A nanobody against the arsenical resistance repressor ArsD

The target was ArsD, a transcriptional repressor of the bacterial arsenical resistance operon. The site was a largely helical patch with adjoining loops, where hydrophobic side chains lay among polar and basic ones.

Target sequence: MKIEFYEPAMCCTTGLCGPSVDERLVRLNEDLRRLQAEEPGITVERYAINQRPFKFRDNADVYKLVTANGKKILPVTTVDGKVVKTRNYPSYDEMRAELDRGTHES

Starting nanobody: QVQLQESGGGLVQAGGSLRLSCAASGNTVRLKILGWYRQAPGKEREFVAAIFGDGGAVYADSVKGRFTISRDNAKNTVYLQMNSLKPEDTAVYYCASGFGGYWGQGTQVTVSS

Co-folded model of the target and the binder:
């Protein structure tokens, strides 16, 4: 199972690289660390638009969302290529629910 | 279809400034995201800046603070104001839409020491 984040511009892979810290990114990094410890088989990838711009074209649904809504649609989260959250990061509970749906689905 | 035509390139001394323009025409949905990329000889094409339909801008770390992307909706034109130019900025600069779905022909920028 693969979680992908399509993100606004960042100075590093976590976004936690300056004296000014975005609390949503702190929570995301903590939640991702917890999820990966609980579910070692998940893959998490993060694509900042200033670092991996071509990834934003590779997912047709993400591309359409960004084209229609601009920068403010970011971040966009996909699970196995399916868009599950826009405009904000998913919470731990939201990500856990998507992972549990994937393991439940036949 | 999208057509993109860059202009404003040239030779400039280090520390100088240039303003690139990209005249865009065609499908308005595909023109909502416009950007600048550059390619130096022997290197891969790299991201420089992008501007979204809502006017939000994104910059590569190497140009942030020196370059400004803007757009004029009345002229359907996107600009790249390049200040404090360095020899390392020497490249062909390309206007692009849709994160590289459509490309202009390129305009040469040469920064001499």
């Amino acid at each position: 199972m693969k979680i992908e984040f399509y993100e606004p511009a960042m100075c590093c892979t976590t976004g936690l690289c300056g004296p000014s810290v975005d609390e949503r990114l702190v929570r995301l990094n903590e939640d991702l660390r917890r999820l990966q410890a609980e579910e070692p088989g998940i893959t998490v990838e993060r694509y900042a638009i200033n670092q991996r711009p071509f990834k934003f074209r590779d997912n047709a649904d993400v591309y359409k969302l960004v084209t229609a809504n601009g920068k403010k649609i970011l971040p966009v989260t996909t699970v196995d290529g399916k868009v599950v959250k826009t405009r904000n990061y998913p919470s731990y509970d939201e990500m856990r629910a998507e992972l549990d749906r994937g393991t439940h689905e036949s | 279809q999208v057509q993109l035509q860059e202009s404003g390139g040239g030779l400039v001394q280090a520390g100088g400034s240039l303003r690139l323009s990209c005249a865009a025409s065609g499908n308005t949905v595909r023109l909502k995201i416009l950007g600048w990329y550059r390619q130096a000889p022997g290197k891969e094409r790299e991201f420089v800046a992008a501007i979204f339909g809502d006017g939000g801008a994104v910059y590569a770390d190497s140009v942030k603070g020196r370059f400004t992307i803007s757009r004029d909706n009345a002229k359907n034109t996107v600009y790249l104001q390049m200040n404090s130019l360095k020899p390392e900025d020497t490249a062909v600069y390309y206007c692009a839409s849709g994160f590289g779905g459509y490309w202009g022909q390129g305009t040469q920028v040469t920064v001499s020491s």

Numbering runs sequentially along each chain, not by an antibody scheme. Every structure and every effect on binding was predicted, not measured.

At the start, the nanobody's Phe99 in CDR3 and Phe52 in CDR2 shared the surface around target Ile49 and Val66, while CDR1 met Thr67. From the framework, Phe47 lay on target Asn50 and Pro53, and Tyr37 and Trp103 on target Phe54. Each step was compared with the baseline, the best design up to then.

The first step combined I33F and F99Y. Ile33 in CDR1 had touched target Val66 and Thr67, and Phe99 had nestled among target Ile49, Pro53, Phe56, Tyr63 and Val66. The model judged the variant much less likely to bind and could not place it reliably. Both swaps added bulk, so crowding was a possible cause.

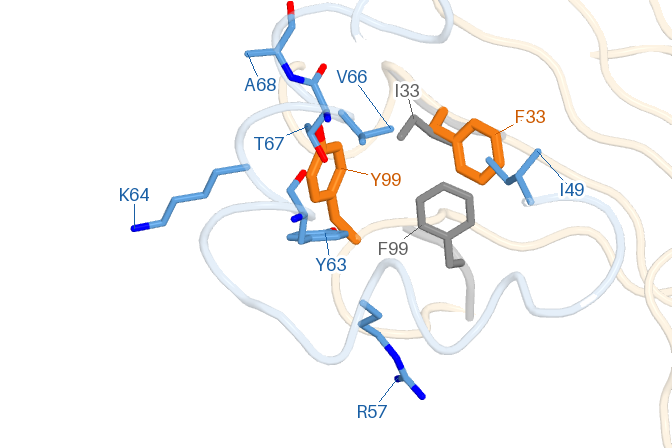
I33F and F99Y laid onto the earlier pose near target Ile49, Tyr63, Val66 and Thr67, with old side chains gray, new ones orange and target residues blue. Each close-up shows one of several predicted models, with close polar atoms joined by dashes; only those that persist from model to model count as bonds in the text.

Next came D54Q and A57W in CDR2. Asp54 had no lasting contact, while Ala57 made a backbone hydrogen bond to target Lys71. Binding was predicted to be less likely. No trustworthy pose emerged, though the large indole might have disturbed that close backbone approach.

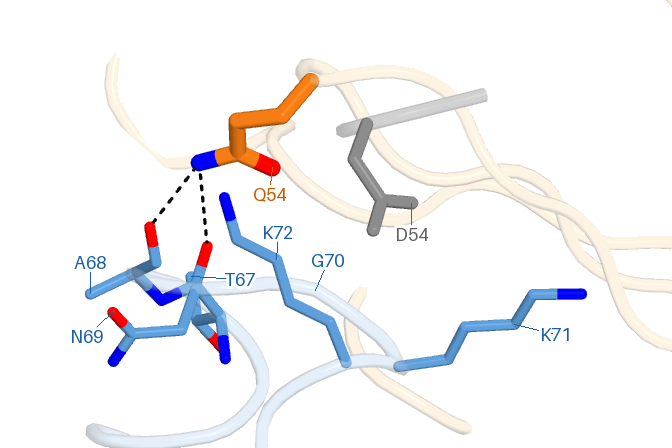
D54Q beside the target stretch from Thr67 to Lys72.

R30F and D54L replaced an arginine that grazed target Tyr63 and the same unengaged aspartate. This pair was also less likely to bind, by the model, and its uncertain placement offered no explanation. The starting design remained the baseline.

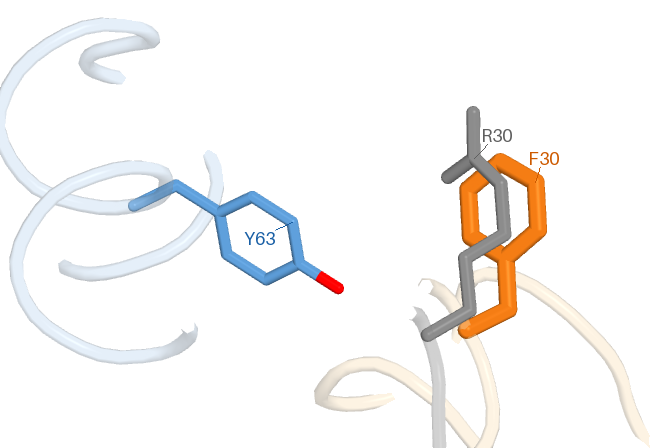
R30F near target Tyr63.

The following step made K32T in CDR1, where lysine rested on target Thr67, and G101K in CDR3, where glycine brushed target Arg57. The model found binding more likely, and both swaps were kept. Thr32 had no steady partner, but Lys101 lay against target Arg57 and Tyr63. Its long aliphatic stem may have supplied packing that glycine could not, although neither swap was tested alone.

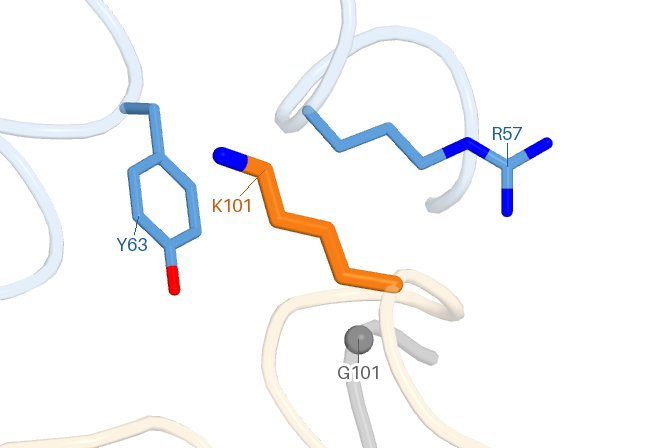
G101K with target Arg57 and Tyr63.

V29E and R30S changed CDR1 residues that held no stable contact in this baseline. Predicted binding became more likely, so the pair was carried forward. Glu29 only skimmed target Tyr63 and Thr67, and Ser30 stayed free, which explained little. A less positive loop may have suited this lysine-rich site.

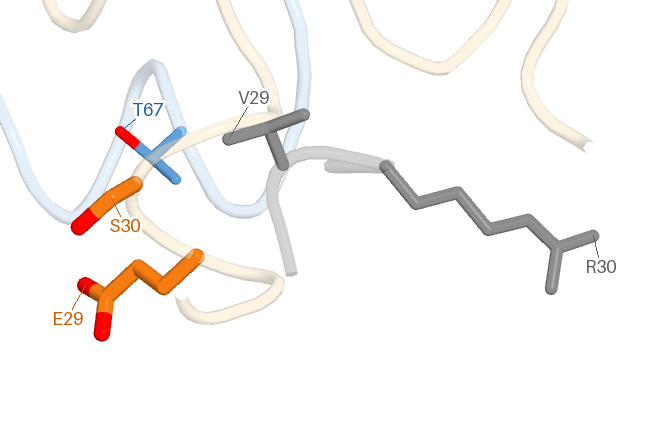
V29E and R30S near target Thr67, with the old binder laid onto the new pose.

F99V then shrank the residue in the hollow between target Ile49, Pro53, Phe56, Tyr63 and Val66, which by now also made a backbone hydrogen bond to Arg57. By the model, the variant was far less likely to bind, and it had no dependable pose. Valine is hydrophobic too, but was probably too short to fill the space of the ring.

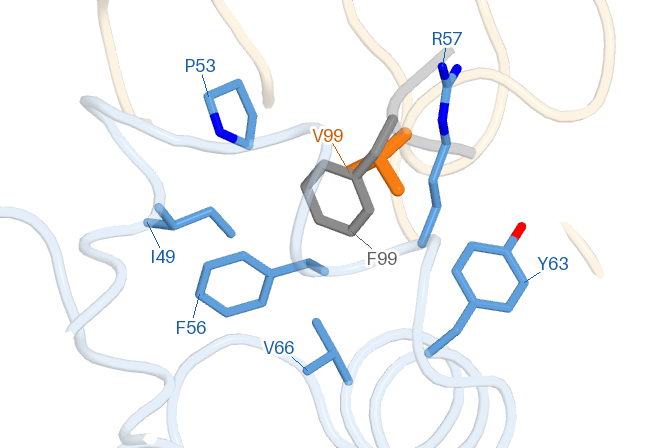
F99V among target Ile49, Pro53, Phe56, Arg57, Tyr63 and Val66.

I33N and K101F altered the isoleucine against target Val66 and Thr67 and the lysine against target Arg57 and Tyr63. The computed likelihood of binding fell sharply. Asn33 hydrogen-bonded to Thr67, and Phe101 kept the lysine's partners. Elsewhere, the nanobody's Tyr37 reached target Pro53, while Thr32 lost the packing it had by then acquired on Thr67. Trading hydrophobic contact at position 33 for a polar group may have been costly, but the swaps could not be separated.

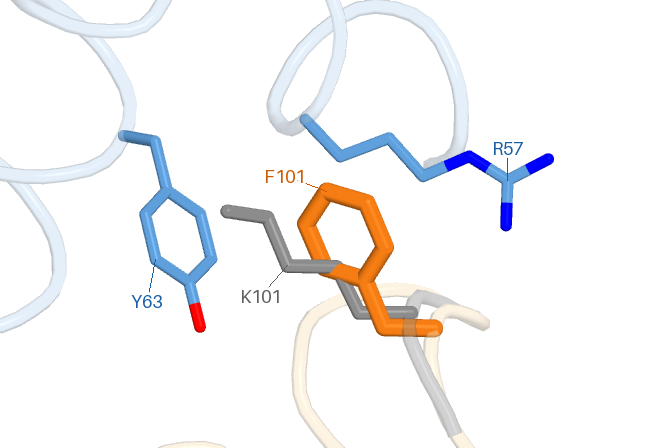
K101F with target Arg57 and Tyr63.

F52Y added a hydroxyl to the CDR2 ring that sat against target Ile49, Val66, Gly70 and Lys71. That alone made binding much less likely in the model, with no convincing complex. The ring presumably occupied a snug spot that lacked room or a partner for the hydroxyl.

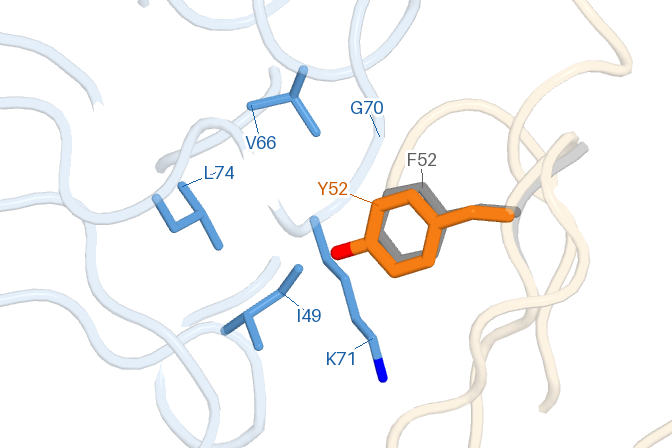
F52Y among target Ile49, Val66, Gly70, Lys71 and Leu74.

F99Y returned with K101Y, changing the phenylalanine in the hydrophobic hollow and the lysine on target Arg57 and Tyr63. The model rated this far less likely to bind and settled on no clear arrangement. Both variants containing Tyr99 had fared badly, suggesting that the hollow disfavored a hydroxyl, though each carried another swap.

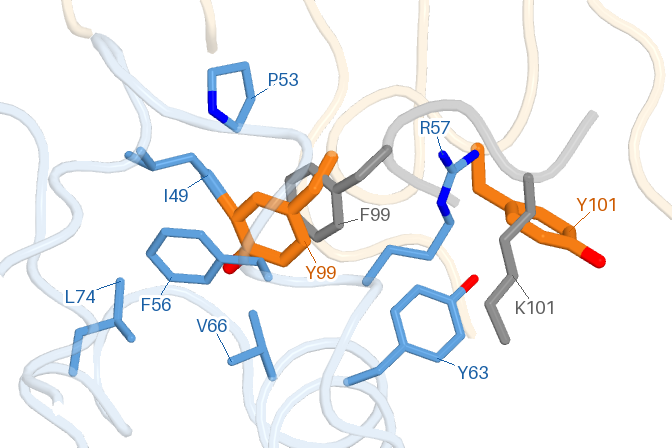
F99Y and K101Y near target Ile49, Phe56, Arg57 and Tyr63.

G56H put a side chain on a CDR2 glycine that lightly touched target Lys71. Binding came out less likely in the prediction. His56 packed against Lys71 and hydrogen-bonded to it, but the backbone bond from the nanobody's Ala57 to that lysine disappeared. The new contacts apparently did not repay that loss.

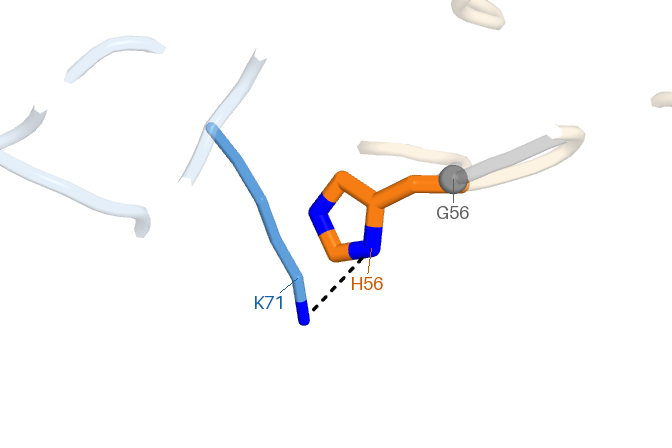
G56H beside target Lys71.

In CDR1, T32N replaced the threonine lying on target Thr67, and L34M a leucine with no regular target contact. The model considered the result more likely to bind, and it became the baseline. Asn32 kept the packing and added a hydrogen bond to the backbone of Thr67, while Met34 stayed off the target. Glu29 settled onto target Tyr63, although Ile33 lost its packing on Val66 and Thr67, and Lys101 loosened from Arg57. The gain may have come from the new bond or from a reseated loop.

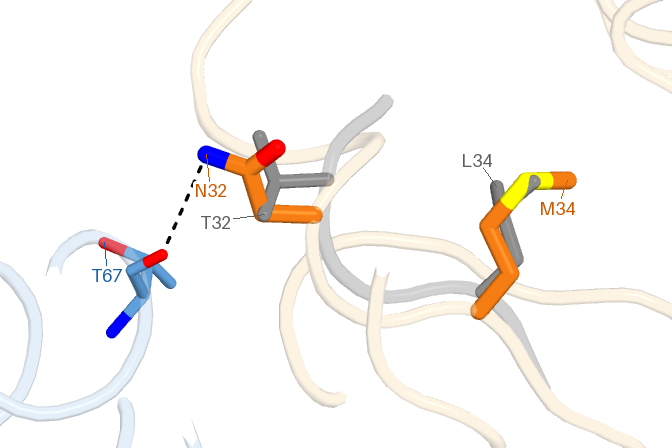
T32N and L34M near target Thr67.

E29F and G100Y came next. Glu29 had packed against target Tyr63 and hydrogen-bonded to it, and Gly100 in CDR3 had made a backbone hydrogen bond to target Arg57. The pair was predicted to be much less likely to bind, and its position was unresolved. Glycine allows close approaches and unusual backbone angles, either of which tyrosine might have prevented.

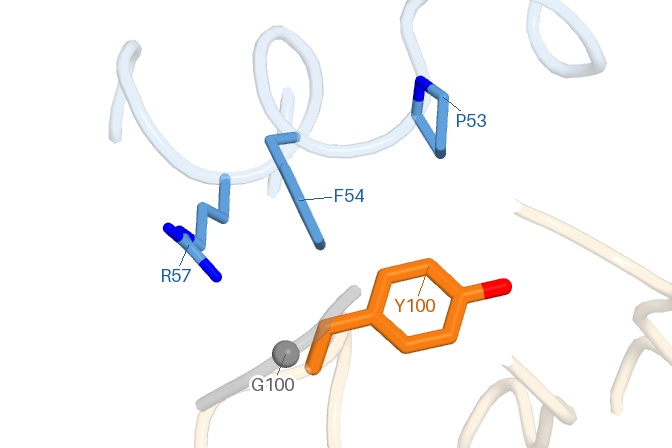
G100Y laid onto the earlier pose near target Pro53, Phe54 and Arg57.

G100R and K101R replaced that same glycine and the lysine that now only brushed target Arg57 and Tyr63. Modelled binding was far less likely, again without a reliable pose. Losing the glycine could have been responsible, as could bringing more positive charge toward Arg57.

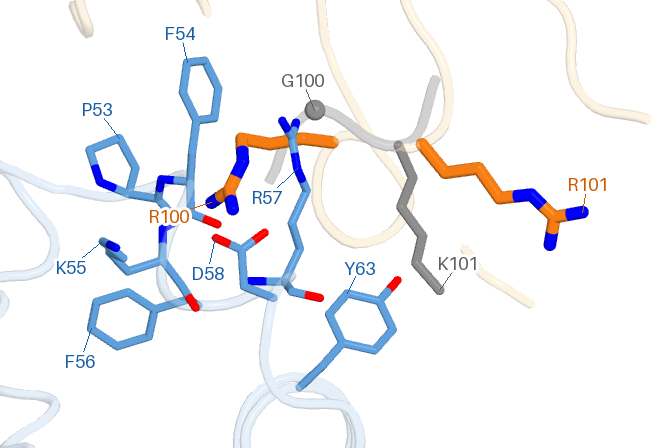
G100R and K101R laid onto the earlier pose near target Pro53 through Asp58 and Tyr63.

E29F was then made alone, removing the glutamate that was bonded to and resting on target Tyr63. The model found this design more likely to bind, and it was adopted. Phe29 spread across target Tyr63, Lys64, Thr67 and Ala68. Ile33 regained target Thr67 and Lys101 regained Arg57, while Asn32 lost its hydrogen bond. Broad packing along the helix seemed to outweigh the lost polar contacts, and the result pointed to G100Y as the liability in the earlier pair.

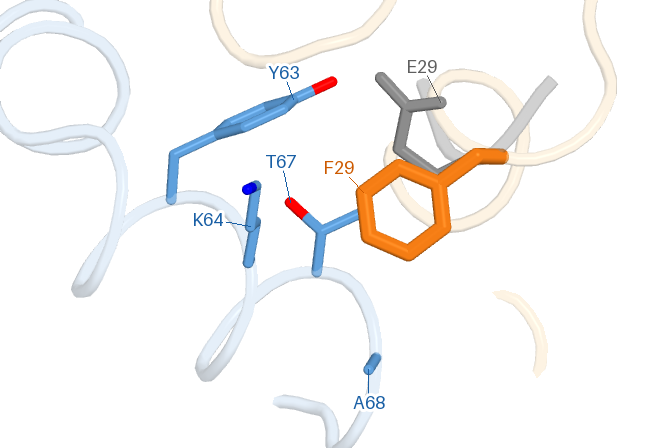
E29F against target Tyr63, Lys64, Thr67 and Ala68.

F52Q and G100Q put glutamine in place of the ring on target Ile49, Val66, Gly70 and Lys71 and of the glycine bonded to target Arg57. The predicted chance of binding dropped steeply, and no pose was credible. Either loss could have sufficed, given the earlier steps at these positions.

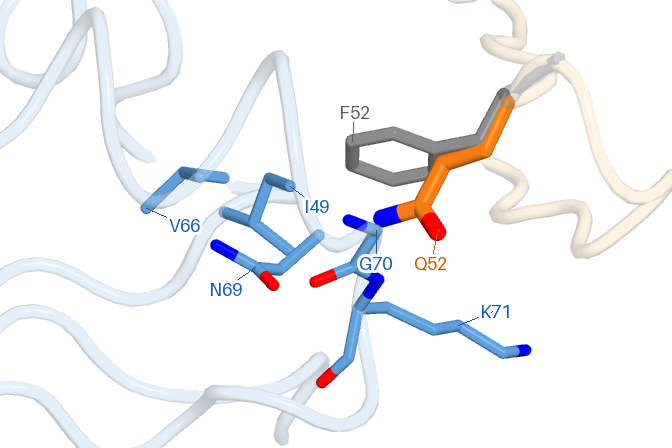
F52Q laid onto the earlier pose near target Ile49, Val66, Gly70 and Lys71.

S30T and G98A each added a methyl group, to a serine grazing target Tyr63 and to a CDR3 glycine grazing Arg57 and Tyr63. By the model, binding was less likely. Thr30 remained peripheral and Ala98 packed against Tyr63, but Lys101 lost its packing there, and Tyr37 lost target Pro53. The alanine may have nudged its neighbors out of place.

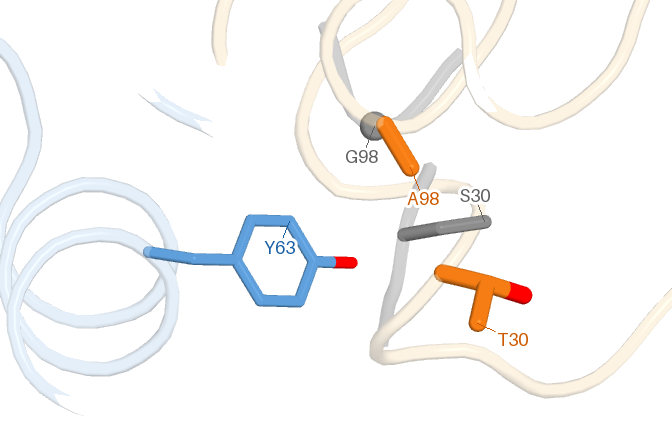
G98A and S30T near target Tyr63.

The best design was therefore the one reached with E29F alone. Relative to the start it carried V29F, R30S, K32N, L34M and G101K, and the model placed it confidently and judged it far more likely to bind.

Final nanobody: QVQLQESGGGLVQAGGSLRLSCAASGNTFSLNIMGWYRQAPGKEREFVAAIFGDGGAVYADSVKGRFTISRDNAKNTVYLQMNSLKPEDTAVYYCASGFGKYWGQGTQVTVSS

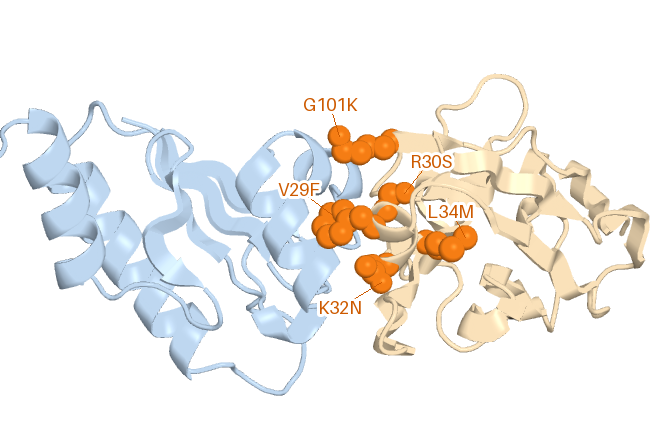
The whole final complex, with the target pale blue, the binder pale orange and side chains that differ from the start as orange spheres.

The predictions favored a binder anchored by plain phenylalanines at positions 52 and 99, over target Ile49 and Val66, with framework Tyr37, Phe47 and Trp103 covering target Pro53 and Phe54. Around that core they favored an aromatic ring at 29 along the target helix, and a set that included Asn32 and hydrophobic Ile33 on Thr67, a small serine at 30, and lysine at 101 against Arg57 and Tyr63. The preferred design also held backbone hydrogen bonds from Ala57 to target Lys71 and from Gly100 to target Arg57, plus a salt bridge from Asp54 to target Lys72. The predictions argued against shrinking either anchor or making it more polar, and against adding side chains at the binder's glycines 56, 98 and 100, although the evidence at 98 and 100 came only from paired swaps.